Student: The target is the UPF0178 protein PP_5221: MRVWIDADACPKAAKDLIVKFALKRKFEVVMVAGQAVAKPAFAIVRLIVVPSGMDAADDYIVEHAVPGELVICSDVPLADRLVKKGVAALDPRGREFDERNMGDRLAARNLFTELREQGQVGGGQAAYGEREKQAFANALDRIIARLSKG

The starting binder is a nanobody, numbered sequentially along its chain: DVQLVESGGGLVHPGGSLRLSCAASGRTSGLIAFGWFRQAPGKDREFVAAIILIDGDTYYADSVQGRFTISRDNDKNSVYLQMNSLKPEDTAVYYCAAFLADRSTGTGGVITYWGRGTQVTVSS

A model of the two together, with the target as the first chain:
């Protein structure tokens, strides 16, 4: 069982938690990025650099991740592609994507994007604090346990 | 088809408060968000506030941030707008909007339903 990280979009705190779980639960971590980034110096952590284009890392993840594996990503279109091929997807805020909610999540994201582009919504990213970290850790623990039994 | 009924509008002095309510009924499968919009005479309809139902996130126009609060009743398809510290510039017809996922395409399309509106007047 492997866990994939869209490294360009994943907070450091979330990456640290994934590595901690990997050392404890004994699973491989594959970081995919569009350019070289620092990676933890552990044998179970690999870095794959896919430098050819804006969505090349996403395409790589979708091509190589298989059912029974997990992808950590925040990009709703990427998550939709993964869920459609039976790959588990989890955002760094602890919200698991699944086929039942994917259409609704995509619609909500498109609505918010449209409102923001019209200049109607003030917007920064919400902070990534202890509450978000704990929610992610709880979801990661639950999903890893589920996937390890299958 | 979704029907939206607003209530709670009225006349209030500057600095006062009002609470708007909106009840959604009909075919609400796919409901992903509620919003409040407003339109003053001679102006375009403008965004006021929204709440995303799947995660409870709220968004506000800059002109109302800190004064207005959007909320929902989890057991009912109802949304509220608590309006505090009202100003004459808040005078408008306020419209409830319901946003539904357009599941027919699978592309994240959104269908919007609008209420009839409720008048809010802030005057001395």
């Amino acid at each position: 069982m492997r866990v994939w990280i869209d490294a360009d979009a994943c907070p450091k705190a979330a990456k640290d938690l994934i590595v901690k779980f990997a050392l404890k639960r004994k699973f491989e971590v594959v970081m995919v990025a569009g350019q070289a980034v620092a990676k933890p110096a552990f044998a179970i952590v690999r870095l794959i650099v896919v430098p050819s284009g804006m969505d090349a890392a996403d395409d790589y993840i979708v091509e190589h991740a298989v059912p029974g594996e997990l992808v950590i990503c925040s990009d709703v279109p990427l998550a939709d592609r993964l869920v459609k091929k039976g790959v588990a997807a989890l955002d760094p805020r602890g919200r698991e994507f699944d086929e039942r909610n994917m259409g609704d999540r995509l619609a909500a994201r498109n609505l918010f994007t449209e409102l923001r582009e019209q200049g109607q919504v003030g917007g920064g990213q919400a902070a990534y604090g202890e509450r978000e970290k704990q929610a992610f850790a709880n979801a990661l623990d639950r999903i890893i346990a589920r996937l390890s039994k299958g | 088809d979704v029907q939206l009924v607003e209530s709670g509008g009225g006349l209030v002095h500057p600095g006062g408060s009002l609470r708007l309510s909106c009840a959604a009924s009909g075919r609400t499968s796919g409901l992903i968000a509620f919003g409040w919009f407003r339109q003053a005479p001679g102006k375009d309809r403008e965004f006021v506030a929204a709440i995303i139902l799947i995660d409870g996130d709220t968004y506000y126009a800059d002109s109302v941030q800190g004064r207005f609060t959007i909320s929902r009743d989890n057991d009912k398809n109802s949304v509220y707008l608590q309006m505090n510290s009202l100003k004459p510039e808040d005078t408008a017809v306020y419209y409830c909007a319901a946003f539904l996922a357009d599941r027919s395409t699978g592309t994240g399309g959104v269908i919007t339903y609008w209420g009839r509106g409720t008048q809010v007047t802030v005057s001395s």

Where does it sit?

Tutor: Against a helical stretch of the target that includes Asp104, Leu111, Phe112 and Leu115, plus loop residues such as Arg95 and Val121. All structures and binding effects here, however plausible, are computed rather than measured.

Student: In the binder's CDR3, Val110 rests against target Ala107. Is valine 110 to isoleucine predicted to strengthen or weaken binding?

Tutor: Neither; predicted binding stays about the same, so we keep valine. Isoleucine also reaches target Asn110 and Leu111, apparently for little benefit.

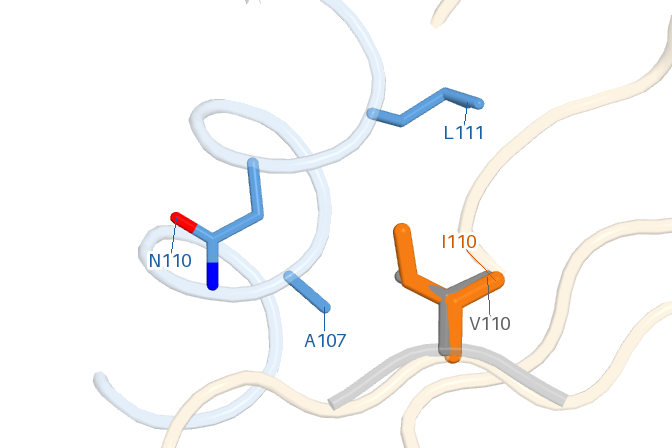
Valine 110 to isoleucine beside Ala107, Asn110 and Leu111, with the old side chain gray, the new orange and target residues blue. These views use one predicted model apiece and draw its polar contacts as dashes; the text follows the consensus of the predictions, so the two can differ.

Student: What is your verdict on valine 110 to proline, at that same Ala107 contact?

Tutor: A predicted hindrance, with no reliable binding arrangement. Unlike valine and isoleucine, proline restricts the backbone, which may distort the loop.

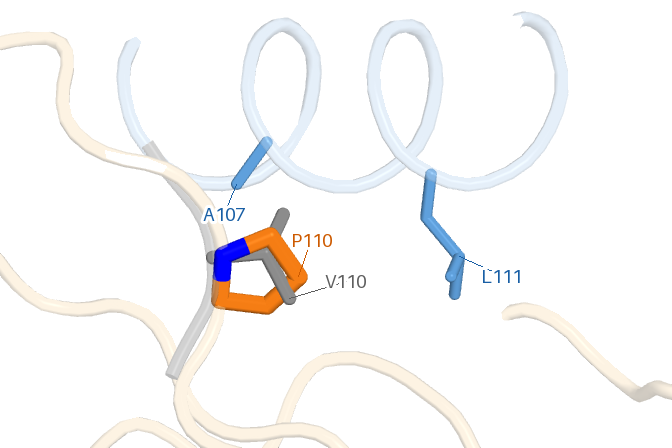
Valine 110 to proline near target Ala107 and Leu111.

Student: CDR1's Ile32 touches target Asp104, Ala107 and Ala108, while CDR3's Thr107 and Gly108 make backbone hydrogen bonds to target Asn110. If I can only afford improvements, does isoleucine 32 to arginine, threonine 107 to histidine and glycine 108 to isoleucine qualify?

Tutor: It doesn't; predicted binding drops sharply, and no convincing complex forms. Three larger side chains may crowd the helix.

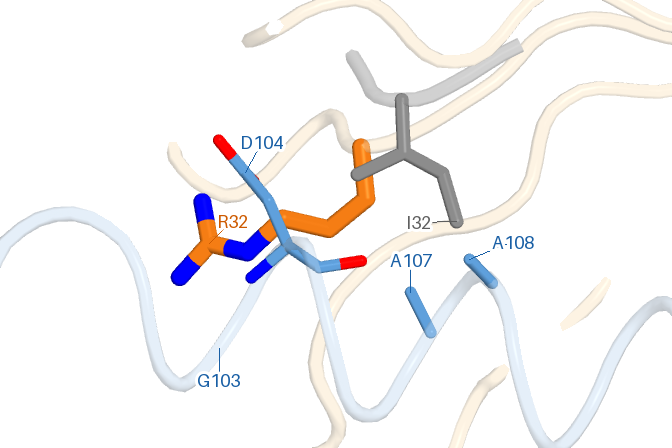
Isoleucine 32 to arginine near target Asp104, Ala107 and Ala108.

Student: Besides Ile32's helix contacts, CDR2's Tyr59 meets target Phe112 and Val121, and CDR3's Phe99 meets Leu111. Is isoleucine 32 to leucine, tyrosine 59 to arginine and phenylalanine 99 to methionine deleterious?

Tutor: Yes, severely so in the predictions, leaving the binder's placement uncertain. Losing two aromatic rings and adding charge beside a hydrophobic patch could explain it.

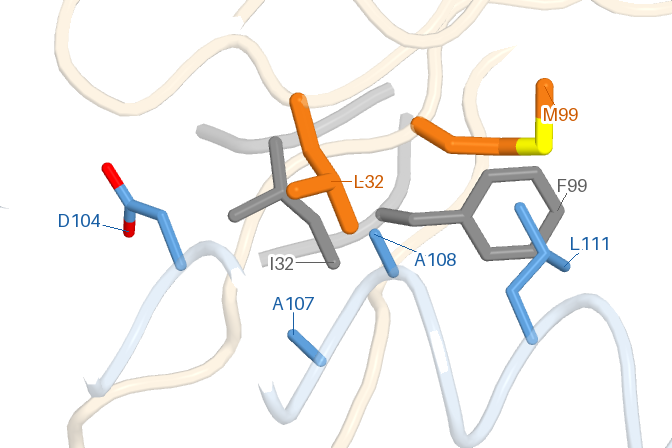
Isoleucine 32 to leucine and phenylalanine 99 to methionine near target Ala107, Ala108 and Leu111.

Student: In CDR3, Arg103 forms a salt bridge with target Asp104, and Gly106 grazes Leu106. Should I prioritize arginine 103 to asparagine and glycine 106 to arginine, with tyrosine 59 to valine at the Phe112 contact?

Tutor: Yes; predicted binding rises, and this becomes the working design. Arg106 forms salt bridges with target Asp80 and Glu99 and lies against Met102 and the like-charged Lys84. Asn103 hydrogen-bonds to Asp104, and Val59 touches Phe112, Leu115 and Arg116, though binder Phe47 loses a backbone hydrogen bond to Gln120. The new charge pairing plausibly helps, but the three substitutions share the credit.

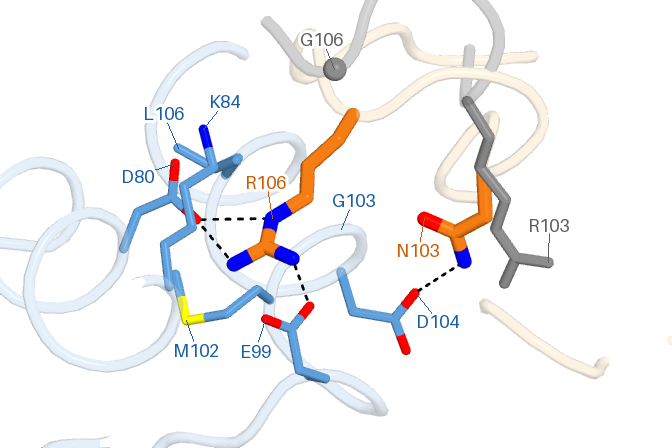
Glycine 106 to arginine and arginine 103 to asparagine near target Asp80, Lys84, Glu99 and Asp104.

Student: CDR2's Gly56 has no consistent target contact. Is glycine 56 to asparagine expected to strengthen or weaken binding?

Tutor: Neither; predicted binding hardly moves. Asparagine finds no steady partner either, so glycine stays.

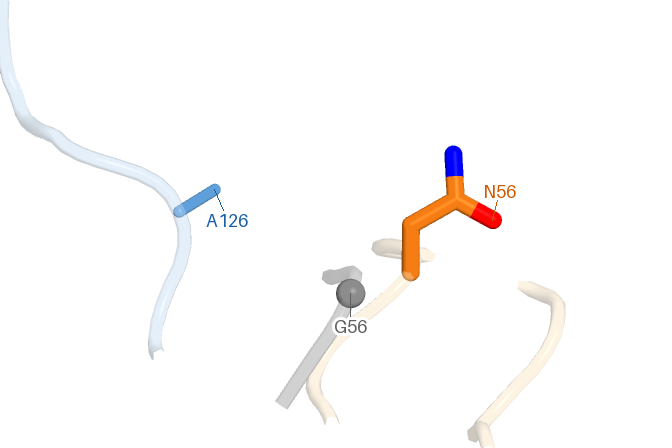
Glycine 56 to asparagine near target Ala126.

Student: CDR3's Ala101 sits against target Asp104. Is alanine 101 to glutamine a help or a hindrance?

Tutor: A major predicted hindrance, with no dependable fit. As the only substitution, it suggests there is little room beside the helix.

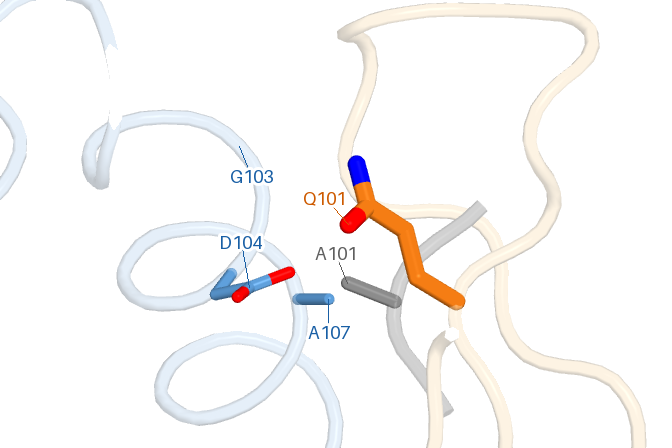
Alanine 101 to glutamine near target Gly103, Asp104 and Ala107.

Student: CDR2's Asp57 touches target Gln125 and hydrogen-bonds to Ala126's backbone. Does aspartate 57 to tyrosine qualify as an improvement?

Tutor: It qualifies; predicted binding goes up, and Tyr57 joins the working design. It contacts target Phe112, Val121 and Gly124, while binder Gly56 and Thr58 gain backbone hydrogen bonds to Gly124 and Gly122. Binder Ile32 also reaches Leu111. An uncharged side chain that covers Phe112 probably suits this spot better than a carboxylate.

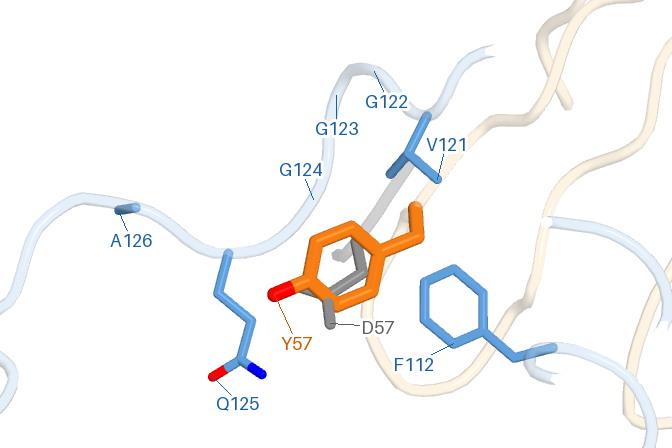
Aspartate 57 to tyrosine near target Phe112, Val121 and Gly124.

Student: Given those Phe112, Val121 and Gly124 contacts, is tyrosine 57 to valine deleterious?

Tutor: No, it is predicted to be neutral, and tyrosine stays. Valine keeps only Phe112, and two neighboring hydrogen bonds disappear, though binder Tyr60 gains contact with Gly122. Covering Phe112 may matter more than having a ring.

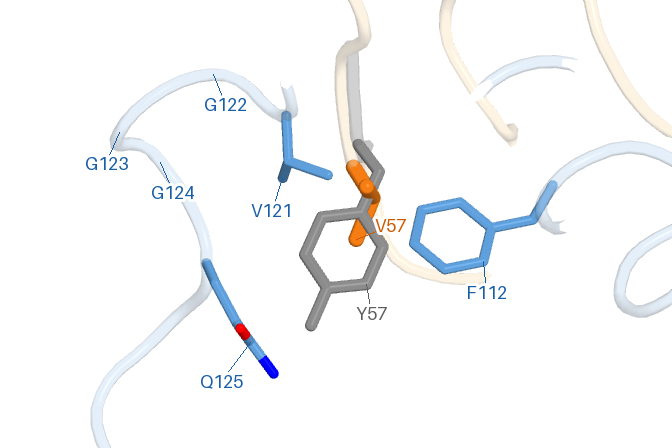
Tyrosine 57 to valine near target Phe112, Val121 and Gly124.

Student: CDR1's Gly30 and Ala33 brush target Asp104 and Leu111 respectively, and CDR2's Ile52 presses on Leu111 and Phe112. Should I prioritize glycine 30 to alanine, alanine 33 to tryptophan and isoleucine 52 to tryptophan?

Tutor: No; predicted binding falls steeply, without a credible complex. Two tryptophans may be too bulky here.

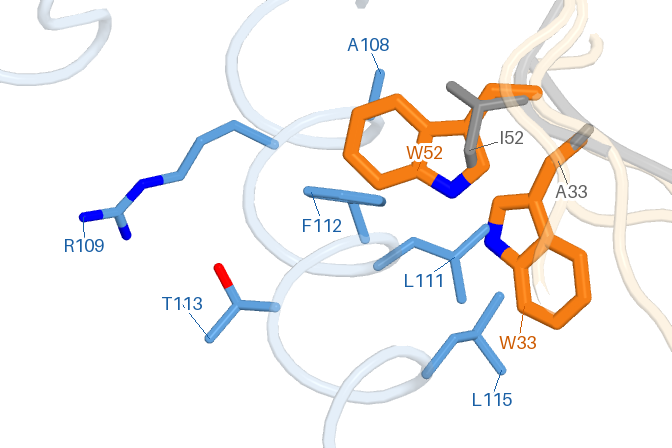
Isoleucine 52 and alanine 33 to tryptophan, overlaid on the earlier pose near target Leu111 and Phe112.

Student: Ile32 and Ala101 both meet target Asp104, and Tyr57 covers Phe112. Is isoleucine 32 to glycine, tyrosine 57 to arginine and alanine 101 to proline predicted to strengthen or weaken binding?

Tutor: To weaken it greatly, with no settled position. Lost packing, charge beside Phe112 and a constrained loop are all possible causes.

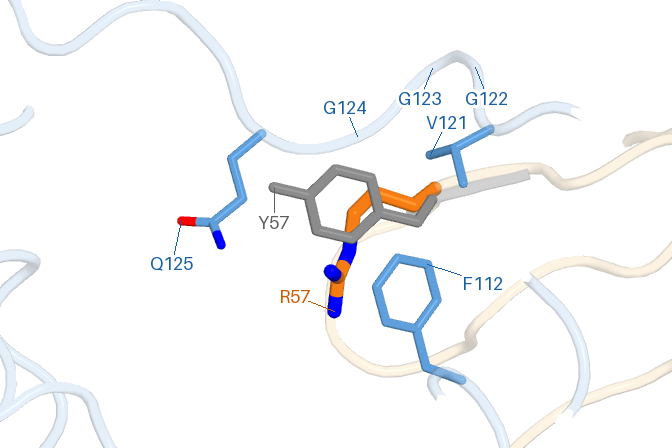
Tyrosine 57 to arginine, overlaid on the earlier pose near target Phe112 and Val121.

Student: In CDR3, Ala101 touches target Asp104, Gly109 skims Ala107, and Val110 rests on it. Your verdict on alanine 101 to methionine, glycine 109 to leucine and valine 110 to leucine?

Tutor: A large predicted hindrance, with no trustworthy arrangement. Crowding at 101 would fit the glutamine result, though either leucine could contribute.

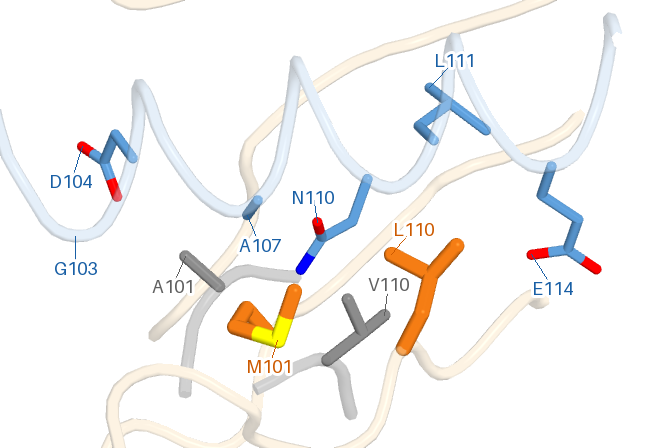
Valine 110 to leucine and alanine 101 to methionine near target Asp104, Ala107 and Leu111.

Student: Ile32 lies along the helix, CDR2's Asp55 now only grazes target Arg95, Gly124 and Gln125, and Arg106 pairs with Asp80 and Glu99. Does isoleucine 32 to histidine, aspartate 55 to glutamate and arginine 106 to tyrosine earn a place in my budget?

Tutor: It doesn't; predicted binding plunges, and the placement is unclear. Tyrosine cannot form those salt bridges, and histidine may suit the helix poorly.

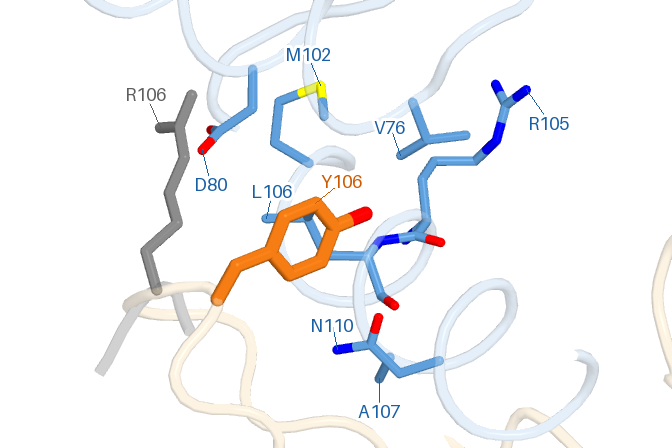
Arginine 106 to tyrosine, overlaid on the earlier pose near target Asp80 and Met102.

Student: CDR2's Thr58 hydrogen-bonds to target Gly122, Val59 touches Phe112, Leu115 and Gly119, and Asn103 bonds to Asp104. Is threonine 58 to isoleucine, valine 59 to tyrosine and asparagine 103 to arginine deleterious?

Tutor: Yes, it is predicted to be. The binder shifts: Tyr59 and Arg103 recover their original contacts, but Ile58 only brushes the target loop, and binder Ile32 and Ile52 leave Leu111. Those losses may outweigh the restored salt bridge.

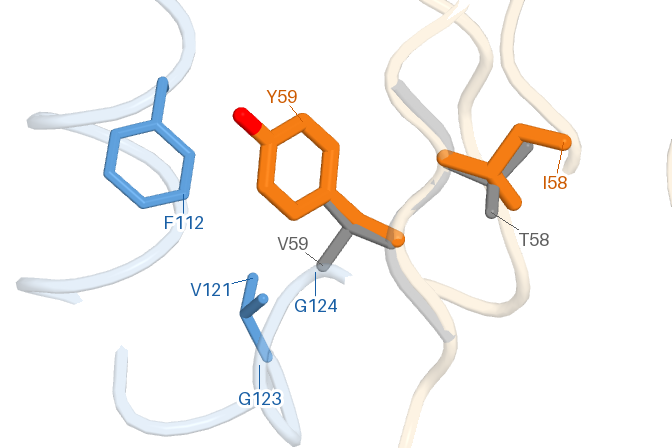
Valine 59 to tyrosine and threonine 58 to isoleucine near target Phe112 and Val121, with the old binder overlaid on the new pose.

Student: In CDR2, Ile52 contacts target Leu111 and Phe112, Ile54 contacts Arg105, and Asp55 skims Arg95. Should I prioritize isoleucine 52 to phenylalanine, isoleucine 54 to tyrosine and aspartate 55 to asparagine?

Tutor: No; predicted binding is far weaker, with no clear fit. Both candidates with a ring at 52 fare badly, suggesting limited space, though neither isolates it.

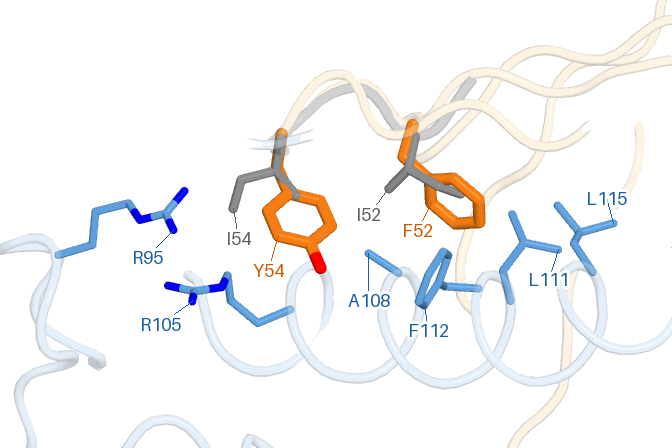
Isoleucine 52 to phenylalanine and isoleucine 54 to tyrosine, overlaid on the earlier pose near target Arg105, Leu111 and Phe112.

Student: Gly30 grazes target Asp104, CDR2's Ala50 grazes Leu115, and Tyr57 covers Phe112. Which way should glycine 30 to leucine, alanine 50 to aspartate and tyrosine 57 to methionine move binding?

Tutor: Far down, the predictions say, leaving no reliable complex. Burying aspartate beside Leu115 is one plausible cost.

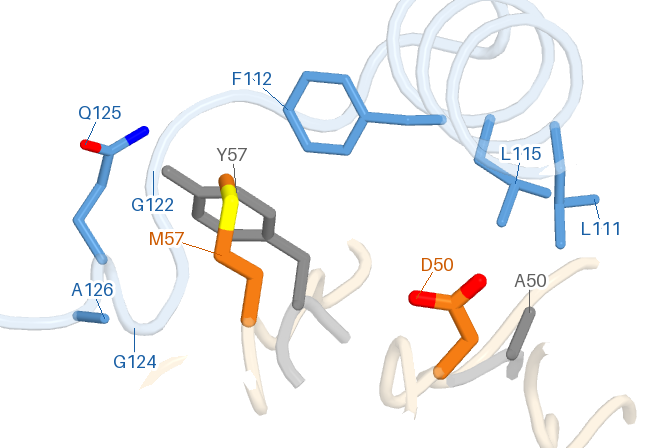
Tyrosine 57 to methionine and alanine 50 to aspartate near target Phe112 and Leu115.

Student: CDR1's Leu31 has no steady contact, Val59 meets target Phe112, Leu115 and Gly119, and Gly109 skims Ala107. Your verdict on leucine 31 to arginine, valine 59 to isoleucine and glycine 109 to asparagine?

Tutor: A predicted help, and all three enter the working design. Ile59 adds target Arg116 and Gln120, while Arg31 and Asn109 gain no contacts. Elsewhere, binder Ile54 gains Arg95, Ile52 loses Leu111, and two hydrogen bonds to the target loop go. Fuller packing at 59 is a plausible reason, though not isolated.

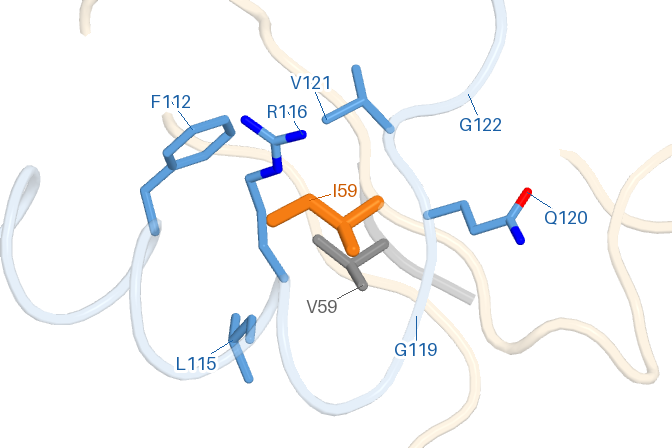
Valine 59 to isoleucine near target Phe112, Leu115, Arg116 and Gln120.

Student: Ile54 touches target Arg95 and Arg105, Tyr57 now touches Phe112 and hydrogen-bonds to Gln125, and Gly108's backbone bonds to Asn110. Does isoleucine 54 to asparagine, tyrosine 57 to leucine and glycine 108 to aspartate qualify?

Tutor: It doesn't; predicted binding drops heavily, with no convincing placement. Since valine is tolerated at 57, reduced packing at 54 or lost flexibility at 108 may matter more.

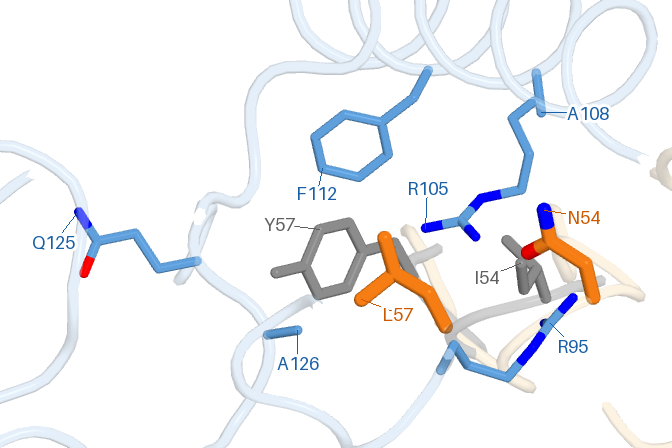
Tyrosine 57 to leucine and isoleucine 54 to asparagine near target Arg95, Arg105, Phe112 and Gln125.

Student: Which design is best overall?

Tutor: The one carrying Arg31, Tyr57, Ile59, Asn103, Arg106 and Asn109. It is predicted to bind far better than the start, with moderate confidence in its interface: DVQLVESGGGLVHPGGSLRLSCAASGRTSGRIAFGWFRQAPGKDREFVAAIILIDGYTIYADSVQGRFTISRDNDKNSVYLQMNSLKPEDTAVYYCAAFLADNSTRTGNVITYWGRGTQVTVSS

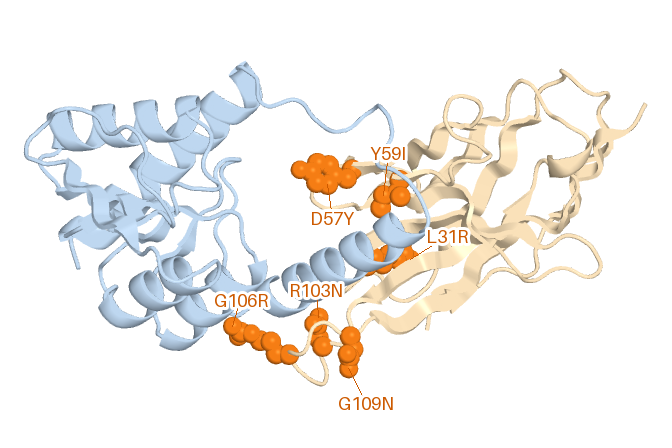
The final complex, target pale blue and binder pale orange, with side chains that differ from the start as orange spheres.

Student: So what does this target want?

Tutor: The predictions favor hydrophobic cover for the target's Leu111, Phe112 and Leu115, supplied by the binder's Ile32, Phe47, Ile52 and Phe99, tyrosine or valine at 57, and a branched aliphatic residue at 59. Around that patch, they favor binder Arg106 facing Asp80 and Glu99, Asn103 bonding to Asp104, and backbone hydrogen bonds from Thr58 and Gly108 to Gly122 and Asn110.

They also favor keeping binder 101 small and avoiding proline at 110. Rings at 52, replacements for Ile32 and charges against the hydrophobic patch look unfavorable too, but that evidence comes mostly from combined substitutions.